The target was a DUF4810 domain-containing protein from Aliidiomarina. Its binding site spread across several helices and neighboring loops, mixing aromatic and aliphatic patches with acidic side chains. The binder was a 70-residue minibinder with two helices. All structures and binding outcomes described here came from computational prediction, and none was measured.

Target sequence: MKRIIILACSLLLIAGCQSTPNTYYAWGNYEDALFANYHEPEAREEELTKYLNFLESTPRNNLRFGPGLFAEAGTFMLERGDVGRAIQFYELESANWPESKPLMETLITNLKARNMQAEESTHD

Starting binder: ISEEEMKKLKKLLEEYMKSNMKLAEAPMKAAAKALGVSSEEAEKEAKKVLKMMEKMFKSQMERVMKLMSQ

Modelled complex:
């Protein structure tokens, strides 16, 4: 009975892994990175590092990075207070996905203005 | 940040999501058909990917709205 339950659980895990196909877009570990960011503080840094490394890679089979993945990296950086890297990722999203440009340009402009105000406040 | 600026940002986020989802739908179905899958299988796979994209964009919208409201 326990062996049958273990086999059934293993089959479910395999089917679950196959539910995220990279047939058109490359998604990497995005779902794991997002989940860990909210629900798994212990894995957050590891999954984020995997995600950022994935975005620096060349996807297999000439797949494009999915729309929004660079923007998600930017938002992860912004949540950590790294405004400079957030802007860089939003610029990458804008360069790779024209449909993203209106939002990305608005975010970049706002973040640059906020960053300049913060630097002026740190005057000697 | 004003309520007016937050409304404008929310509208931009919604348009960002809709534009990218609409753009991706037809090419995903065409790519799946070119690989030899049936029209029904191609539509089923595209629907799964579009659901993942919708979940991602909705999560991103909430987080961006929160961060920019600070």
């Amino acid at each position: 009975m326990k062996r049958i339950i273990i086999l059934a659980c293993s089959l479910l895990l395999i089917a679950g892994c196959q539910s995220t196909p990279n047939t058109y877009y490359a998604w990497g570990n995005y779902e794991d990175a997002l989940f860990a960011n909210y629900h798994e503080p212990e894995a957050r840094e590891e999954e984020l590092t995997k995600y950022l490394n994935f975005l620096e890679s060349t996807p297999r089979n000439n797949l494009r990075f999915g729309p929004g993945l660079f923007a998600e990296a930017g938002t992860f950086m912004l949540e950590r207070g790294d405004v400079g890297r957030a802007i860089q990722f939003y610029e990458l999203e804008s360069a790779n996905w024209p449909e993203s440009k209106p939002l990305m340009e608005t975010l970049i402009t706002n973040l640059k203005a906020r960053n300049m105000q913060a630097e002026e406040s740190t005057h000697d | 940040i004003s309520e007016e600026e937050m409304k404008k940002l929310k509208k931009l986020l919604e348009e960002y999501m809709k534009s990218n989802m609409k753009l991706a739908e037809a090419p995903m179905k065409a790519a799946a058909k070119a690989l030899g899958v049936s029209s029904e299988e191609a539509e089923k796979e595209a629907k799964k990917v579009l659901k993942m994209m919708e979940k991602m964009f909705k999560s991103q919208m909430e987080r961006v709205m929160k961060l920019m409201s600070q």

At the outset, the binder's first helix ran from the target's L103 and T106 toward its Y24 and Y25. The second passed over the target's W27, E72 and L107. Each candidate carried one or more swaps in the binder and was compared with the template, the best design up to that point.

The first candidate combined Y16V, L23F and E45D. The binder's Y16 lay against the target's S100, L103 and M104, L23 met the target's W97 and E99, and E45 had no lasting partner. Predicted affinity was much lower, and the complex could not be modelled reliably. Shrinking tyrosine to valine may have left a cavity, though the other swaps could share the blame.

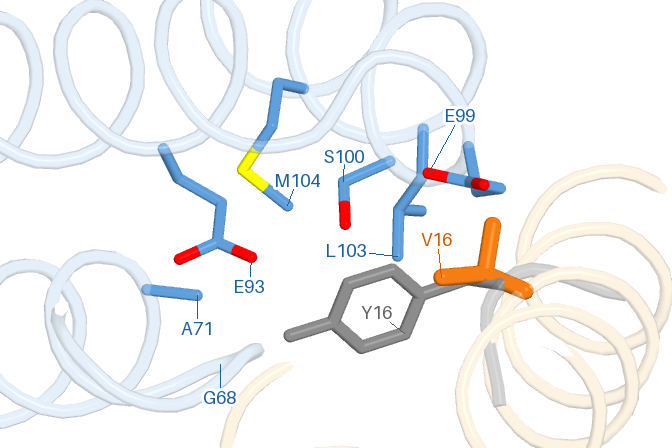
Y16V near the target's S100, L103 and M104, with the old side chain in gray, the new one in orange and target residues in blue. The close-ups each come from a single predicted structure, whose polar contacts are dashed; the description keeps to bonds found in a majority of the models.

V49N changed a second-helix valine that only grazed the target's Y25 and W27. Predicted binding was improved, and this became the template. The asparagine rested against Y25 and hydrogen-bonded to W27. Tryptophan is mostly hydrophobic, but its ring NH donates a hydrogen bond, which an amide can accept and valine cannot. That probably explained the gain.

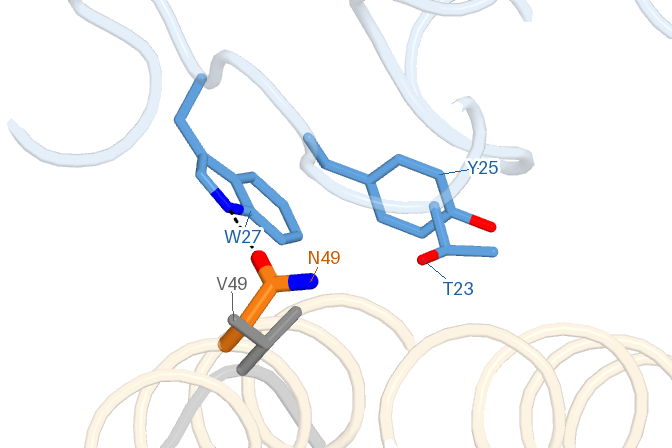
V49N with the target's T23, Y25 and W27.

Next came L9F with Q60M. The binder's L9 brushed the target's L103 and L107, while Q60 hydrogen-bonded to the target's E72. The pair underperformed in silico. Phenylalanine reached the target's T106 and L107, but methionine sat against A71 and E72 without the hydrogen bond, and the binder's V64 lost hold of L107. Those losses may have outweighed the added packing.

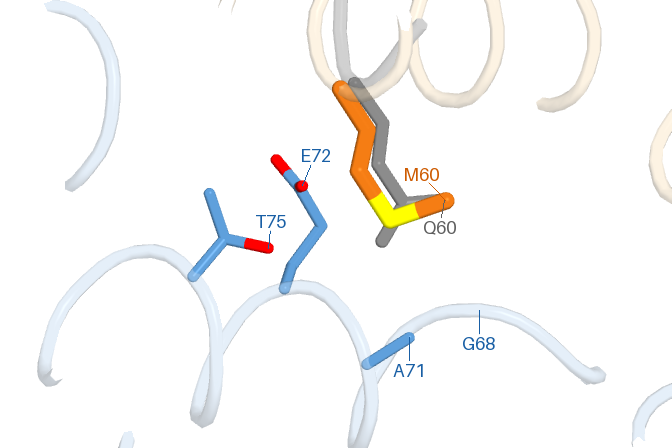
Q60M beside the target's A71, E72 and T75.

Y16L, on its own, replaced the tyrosine lying across the target's S100, L103 and M104. Predicted affinity decreased. The binder shifted, leaving leucine against the target's P102, L103 and T106, while the binder's S19 and N20 came away from the target's E99 and P67. Hydrophobicity alone was apparently not enough, and the tyrosine's size and shape seemed to hold the helix in register.

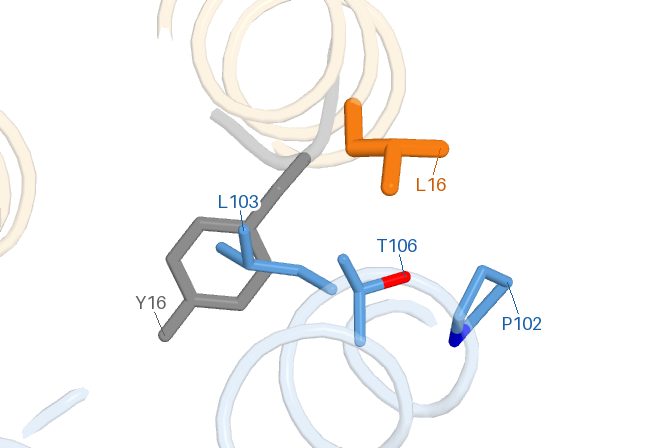
Y16L with the target's P102, L103 and T106, the old binder overlaid on the new pose.

L9R and Q60P altered the leucine skirting the target's L103 and L107 and the glutamine bonded to its E72. The combination was predicted to be severely damaging, with no trustworthy binding mode. Proline lacks the backbone NH that a helix relies on, and arginine would bring charge to a greasy patch. Either could have been responsible.

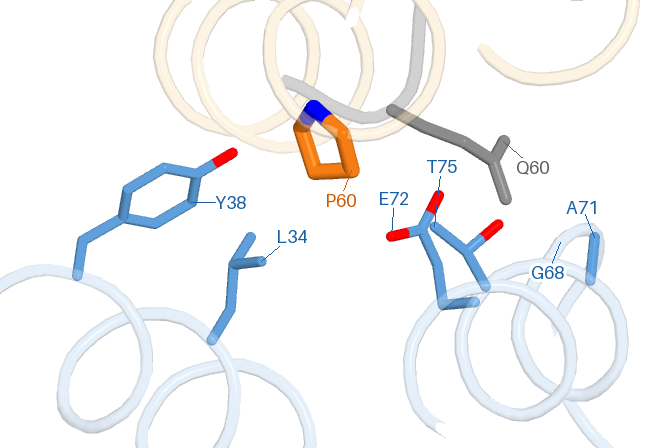
Q60P near the target's A71, E72 and T75.

Another candidate paired Y16N with Q60Y, changing the binder's contacts with the target's S100, L103 and M104 and with its E72. Predicted binding was sharply reduced. Asparagine hydrogen-bonded to the target's S100 and E99 backbone but fell short of M104, and the binder's N20 lost its own bond to S100. The new tyrosine covered the target's A71, E72 and T75 without hydrogen-bonding. Both positions had plausibly received the wrong kind of side chain for their surroundings.

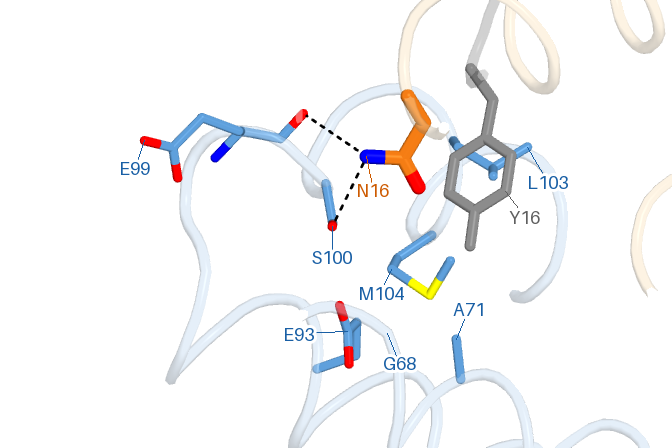
Y16N with the target's E99, S100, L103 and M104.

L9M, Q60N and M68L arrived together. The binder's L9 skimmed the target's L103 and L107, Q60 bonded to E72, and M68 nestled among L107, N110 and L111, with a backbone hydrogen bond to R114. Predicted affinity was lower. M9 reached the target's T106 and L107, and N60 bonded to E72 and T75, but L68 retained only R114. The binder's V64 also left L107, so thinner coverage of that hydrophobic patch was a likely cost.

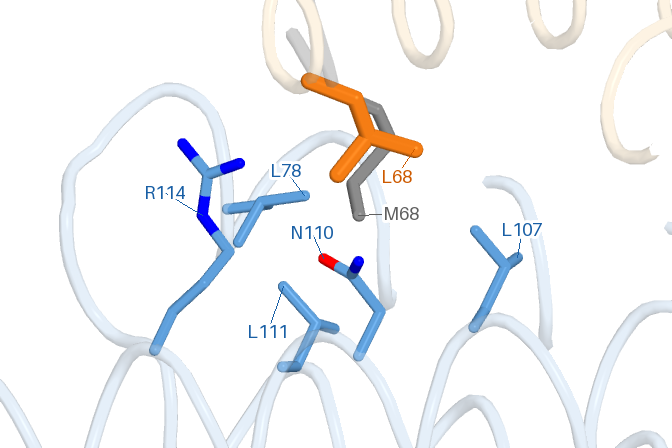
M68L with the target's L107, N110, L111 and R114.

A24P replaced a first-helix alanine resting on the target's Y25. The swap was predicted to be tolerated, with about the same outcome, and the template stayed. Proline made only glancing contact with Y25. The binder's M28 let go of that ring while L23 picked it up, perhaps an even trade.

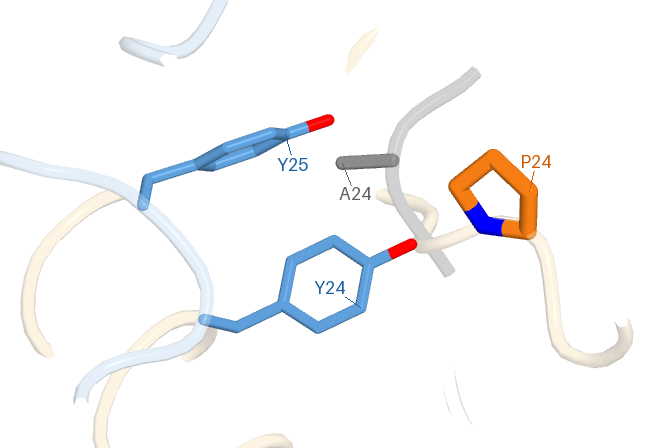
A24P beside the target's Y24 and Y25, the old binder overlaid on the new pose.

L12A, N20M and M53N touched both helices. The binder's L12 met the target's P102 and T106, N20 met P67 and hydrogen-bonded to S100, and M53 lay across Y25, W27 and P67. This candidate underperformed in silico. Alanine reached only the target's L103, M20 kept P67 without the S100 bond, and N53 scarcely met W27 or P67. Each swap surrendered something, so the cost may have been shared.

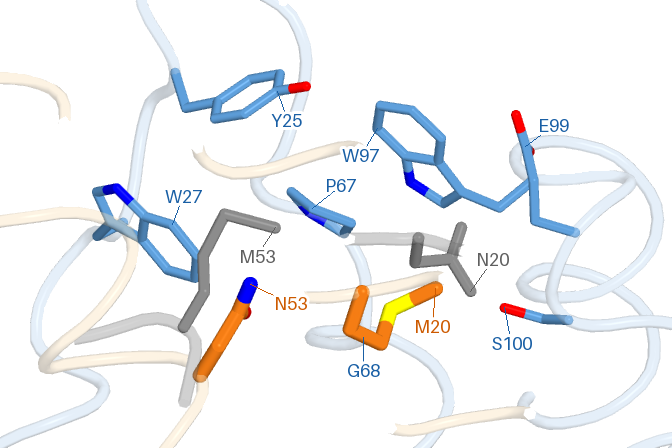
N20M and M53N among the target's Y25, W27, P67 and S100.

L13R was tried with S69G. The binder's L13 leaned on the target's L103, and S69 had no regular contact. Predicted affinity decreased. Arginine kept only a light touch on L103, and glycine just brushed the target's R114. A charged group probably suited the leucine surface poorly, although glycine may also have loosened the helix end.

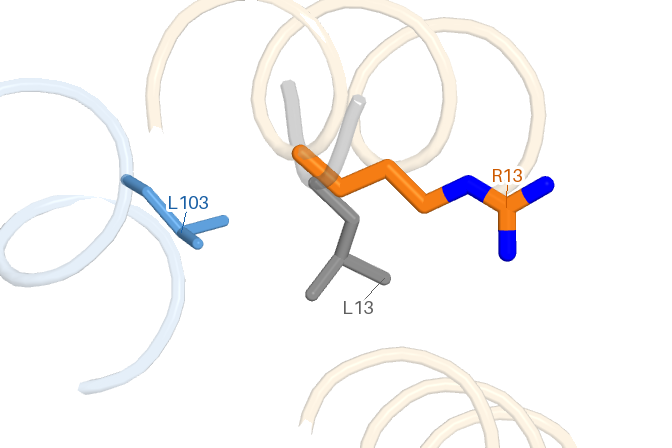
L13R next to the target's L103.

Then came A24I, A31M and S59E. The binder's A24 sat on the target's Y25, A31 had no stable partner, and S59 was marginally in touch with the target's L34. Predicted affinity fell steeply. Isoleucine met the target's W27 and P67, methionine Y24, and glutamate Y38. However, the hydrogen bonds from the binder's N20 to S100 and N49 to W27 disappeared. The bulkier isoleucine might have disturbed them, but its effect was not isolated.

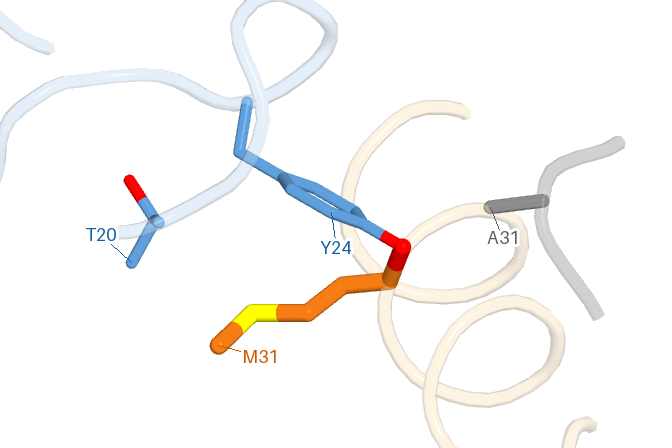
A31M with the target's T20 and Y24, the old binder overlaid on the new pose.

I1E, F57H and R63D formed the next set. The binder's I1 hovered near the target's N110 and R114, and F57 lay against P67. The binder's R63 contacted the target's Y38 and T75 and formed salt bridges with E72 and E79. Predicted binding was greatly reduced, and no dependable complex emerged. Aspartate facing those glutamates would turn attraction into repulsion, making R63D the leading suspect.

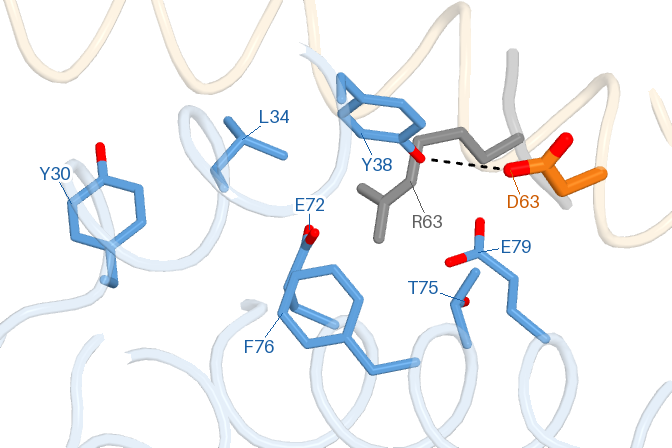
R63D near the target's Y38, E72, T75 and E79.

With P27N, M52H and S59L, the binder changed a proline grazing the target's T23, a methionine against its W27 and E31, and a serine at the edge of its L34. The set was predicted to be damaging. Asparagine met the target's Y25, leucine brushed Y38, and histidine hydrogen-bonded to E31 but left W27. The binder's Q60 also traded its E72 bond for one to T75. The new polar contacts apparently did not repay these losses.

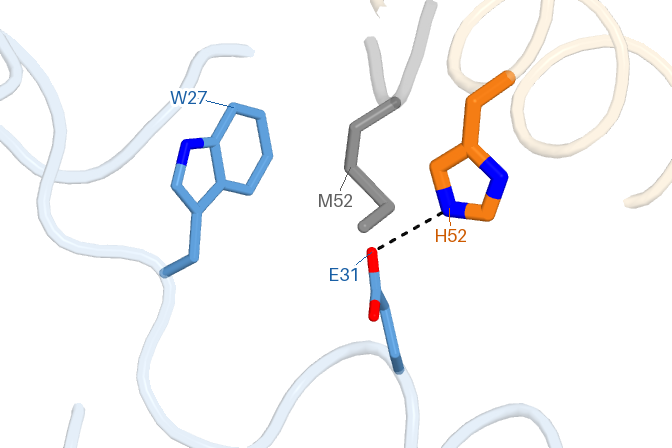
M52H with the target's W27 and E31.

L12F, S59D and Q70E followed. The binder's L12 contacted the target's P102 and T106, while S59 and Q70 only skimmed L34 and R114, respectively. Predicted affinity was far lower. Phenylalanine added the target's L103 and both acids stayed peripheral, yet the binder's N49 lost its W27 bond and M53 left Y25. The local contacts did not explain so large a drop.

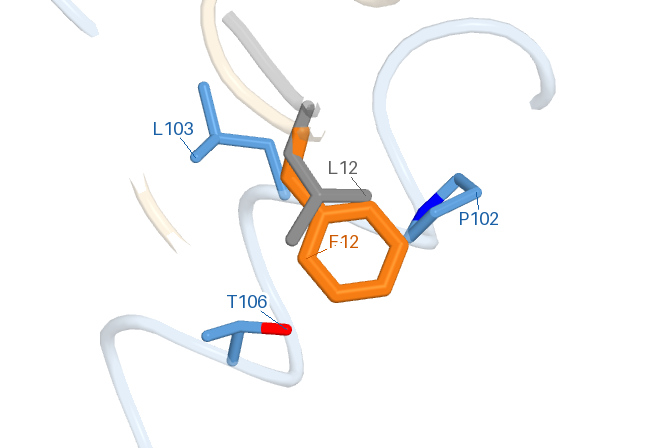
L12F against the target's P102, L103 and T106.

K8E and P27E changed a binder lysine with no consistent contact and the proline that grazed the target's T23. The pair outperformed the template in silico and replaced it. E8 remained unengaged, whereas E27 hydrogen-bonded to the target's Y25 and formed a salt bridge with its R64. That charge pairing was the likelier source of the gain, possibly helped by removing a proline from the helix, though neither swap was tested alone.

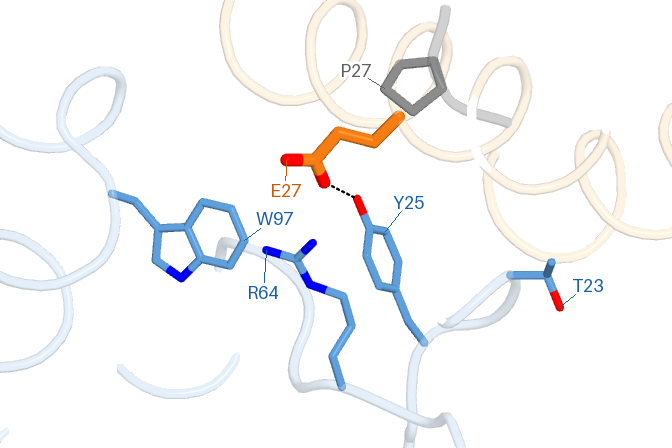
P27E with the target's T23, Y25, R64 and W97.

Y16H, E27F and S59W each introduced a new ring. The binder's Y16 covered the target's S100, L103 and M104, E27 engaged Y25 and R64, and S59 now touched L34 and hydrogen-bonded to Y38. Predicted binding was reduced. Histidine missed the target's M104, phenylalanine lay on Y24 and Y25, and tryptophan on L34 and Y38. The added aromatic packing seemingly could not offset the smaller ring at 16 and the lost salt bridge and hydrogen bonds.

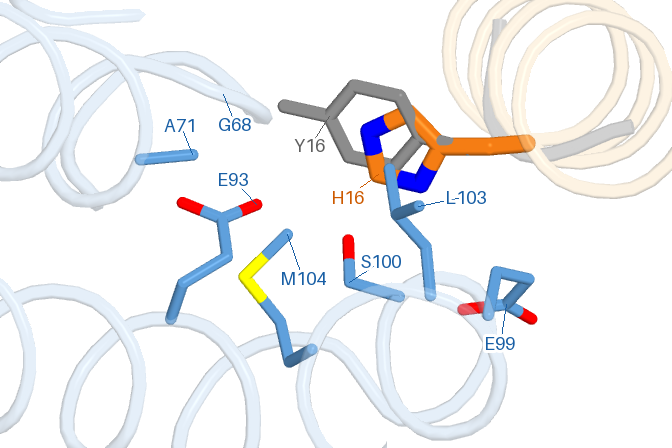
Y16H with the target's S100, L103 and M104.

I1M, A31M and K48E changed an isoleucine faintly touching the target's R114 and two binder residues without steady partners. Together they were predicted to be advantageous and were kept. M1 reached the target's N110, M31 settled against Y24 and Y25, and E48 met P21. The binder's M28, A32 and E45 also gained contacts along the target's T23 to Y25, so a broader grip on that loop probably helped. A31M had appeared in a much poorer candidate earlier, a reminder that grouped swaps share their outcome.

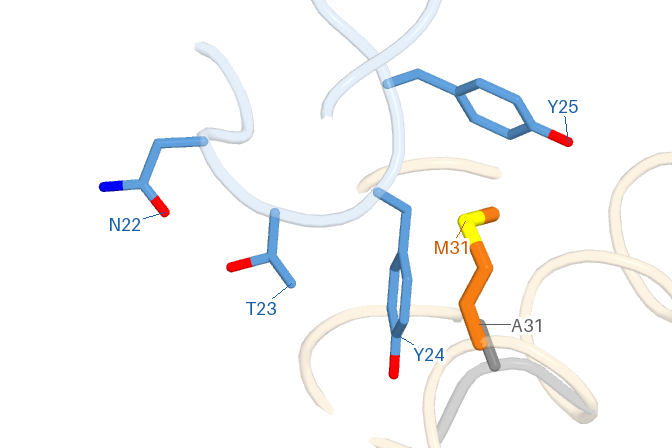
A31M beside the target's N22, T23, Y24 and Y25.

That candidate was the best overall, carrying I1M, K8E, P27E, A31M, K48E and V49N. Its predicted affinity was far higher than the starting binder's, and its interface was modelled with confidence.

Final binder: MSEEEMKELKKLLEEYMKSNMKLAEAEMKAMAKALGVSSEEAEKEAKENLKMMEKMFKSQMERVMKLMSQ

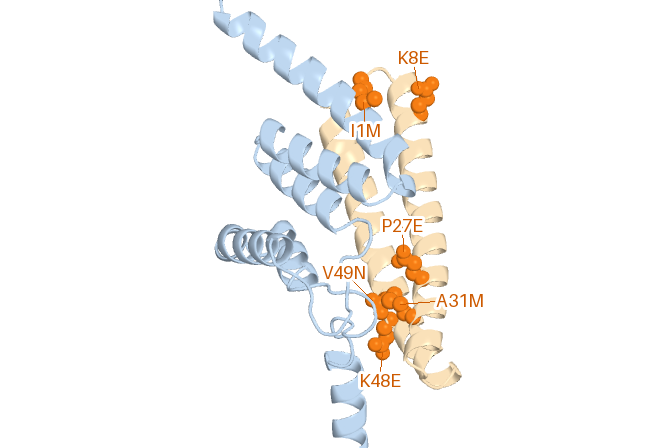
The final complex, with the target in pale blue, the binder in pale orange and side chains that differ from the start as orange spheres.

The predictions favored a binder with tyrosine at 16 against the target's S100, L103 and M104, supported by leucines at 12 and 13. They favored methionines at 52 and 53 around the target's W27, at 68 on its L107 and L111, and at 31 on its Y24 and Y25. Polar binder residues fitted where they had specific target partners: N20 with S100, E27 with R64 and Y25, N49 with W27, Q60 with E72, and R63 with E72 and E79.

Only the preferences for tyrosine over leucine at 16 and asparagine over valine at 49 were established by single swaps, with the rest inferred from grouped swaps and contacts. On that evidence, the predictions argued against smaller side chains at 16, an acid at 63, proline at 60, charges against the target's leucine patch, and extra bulk gained at the expense of existing hydrogen bonds.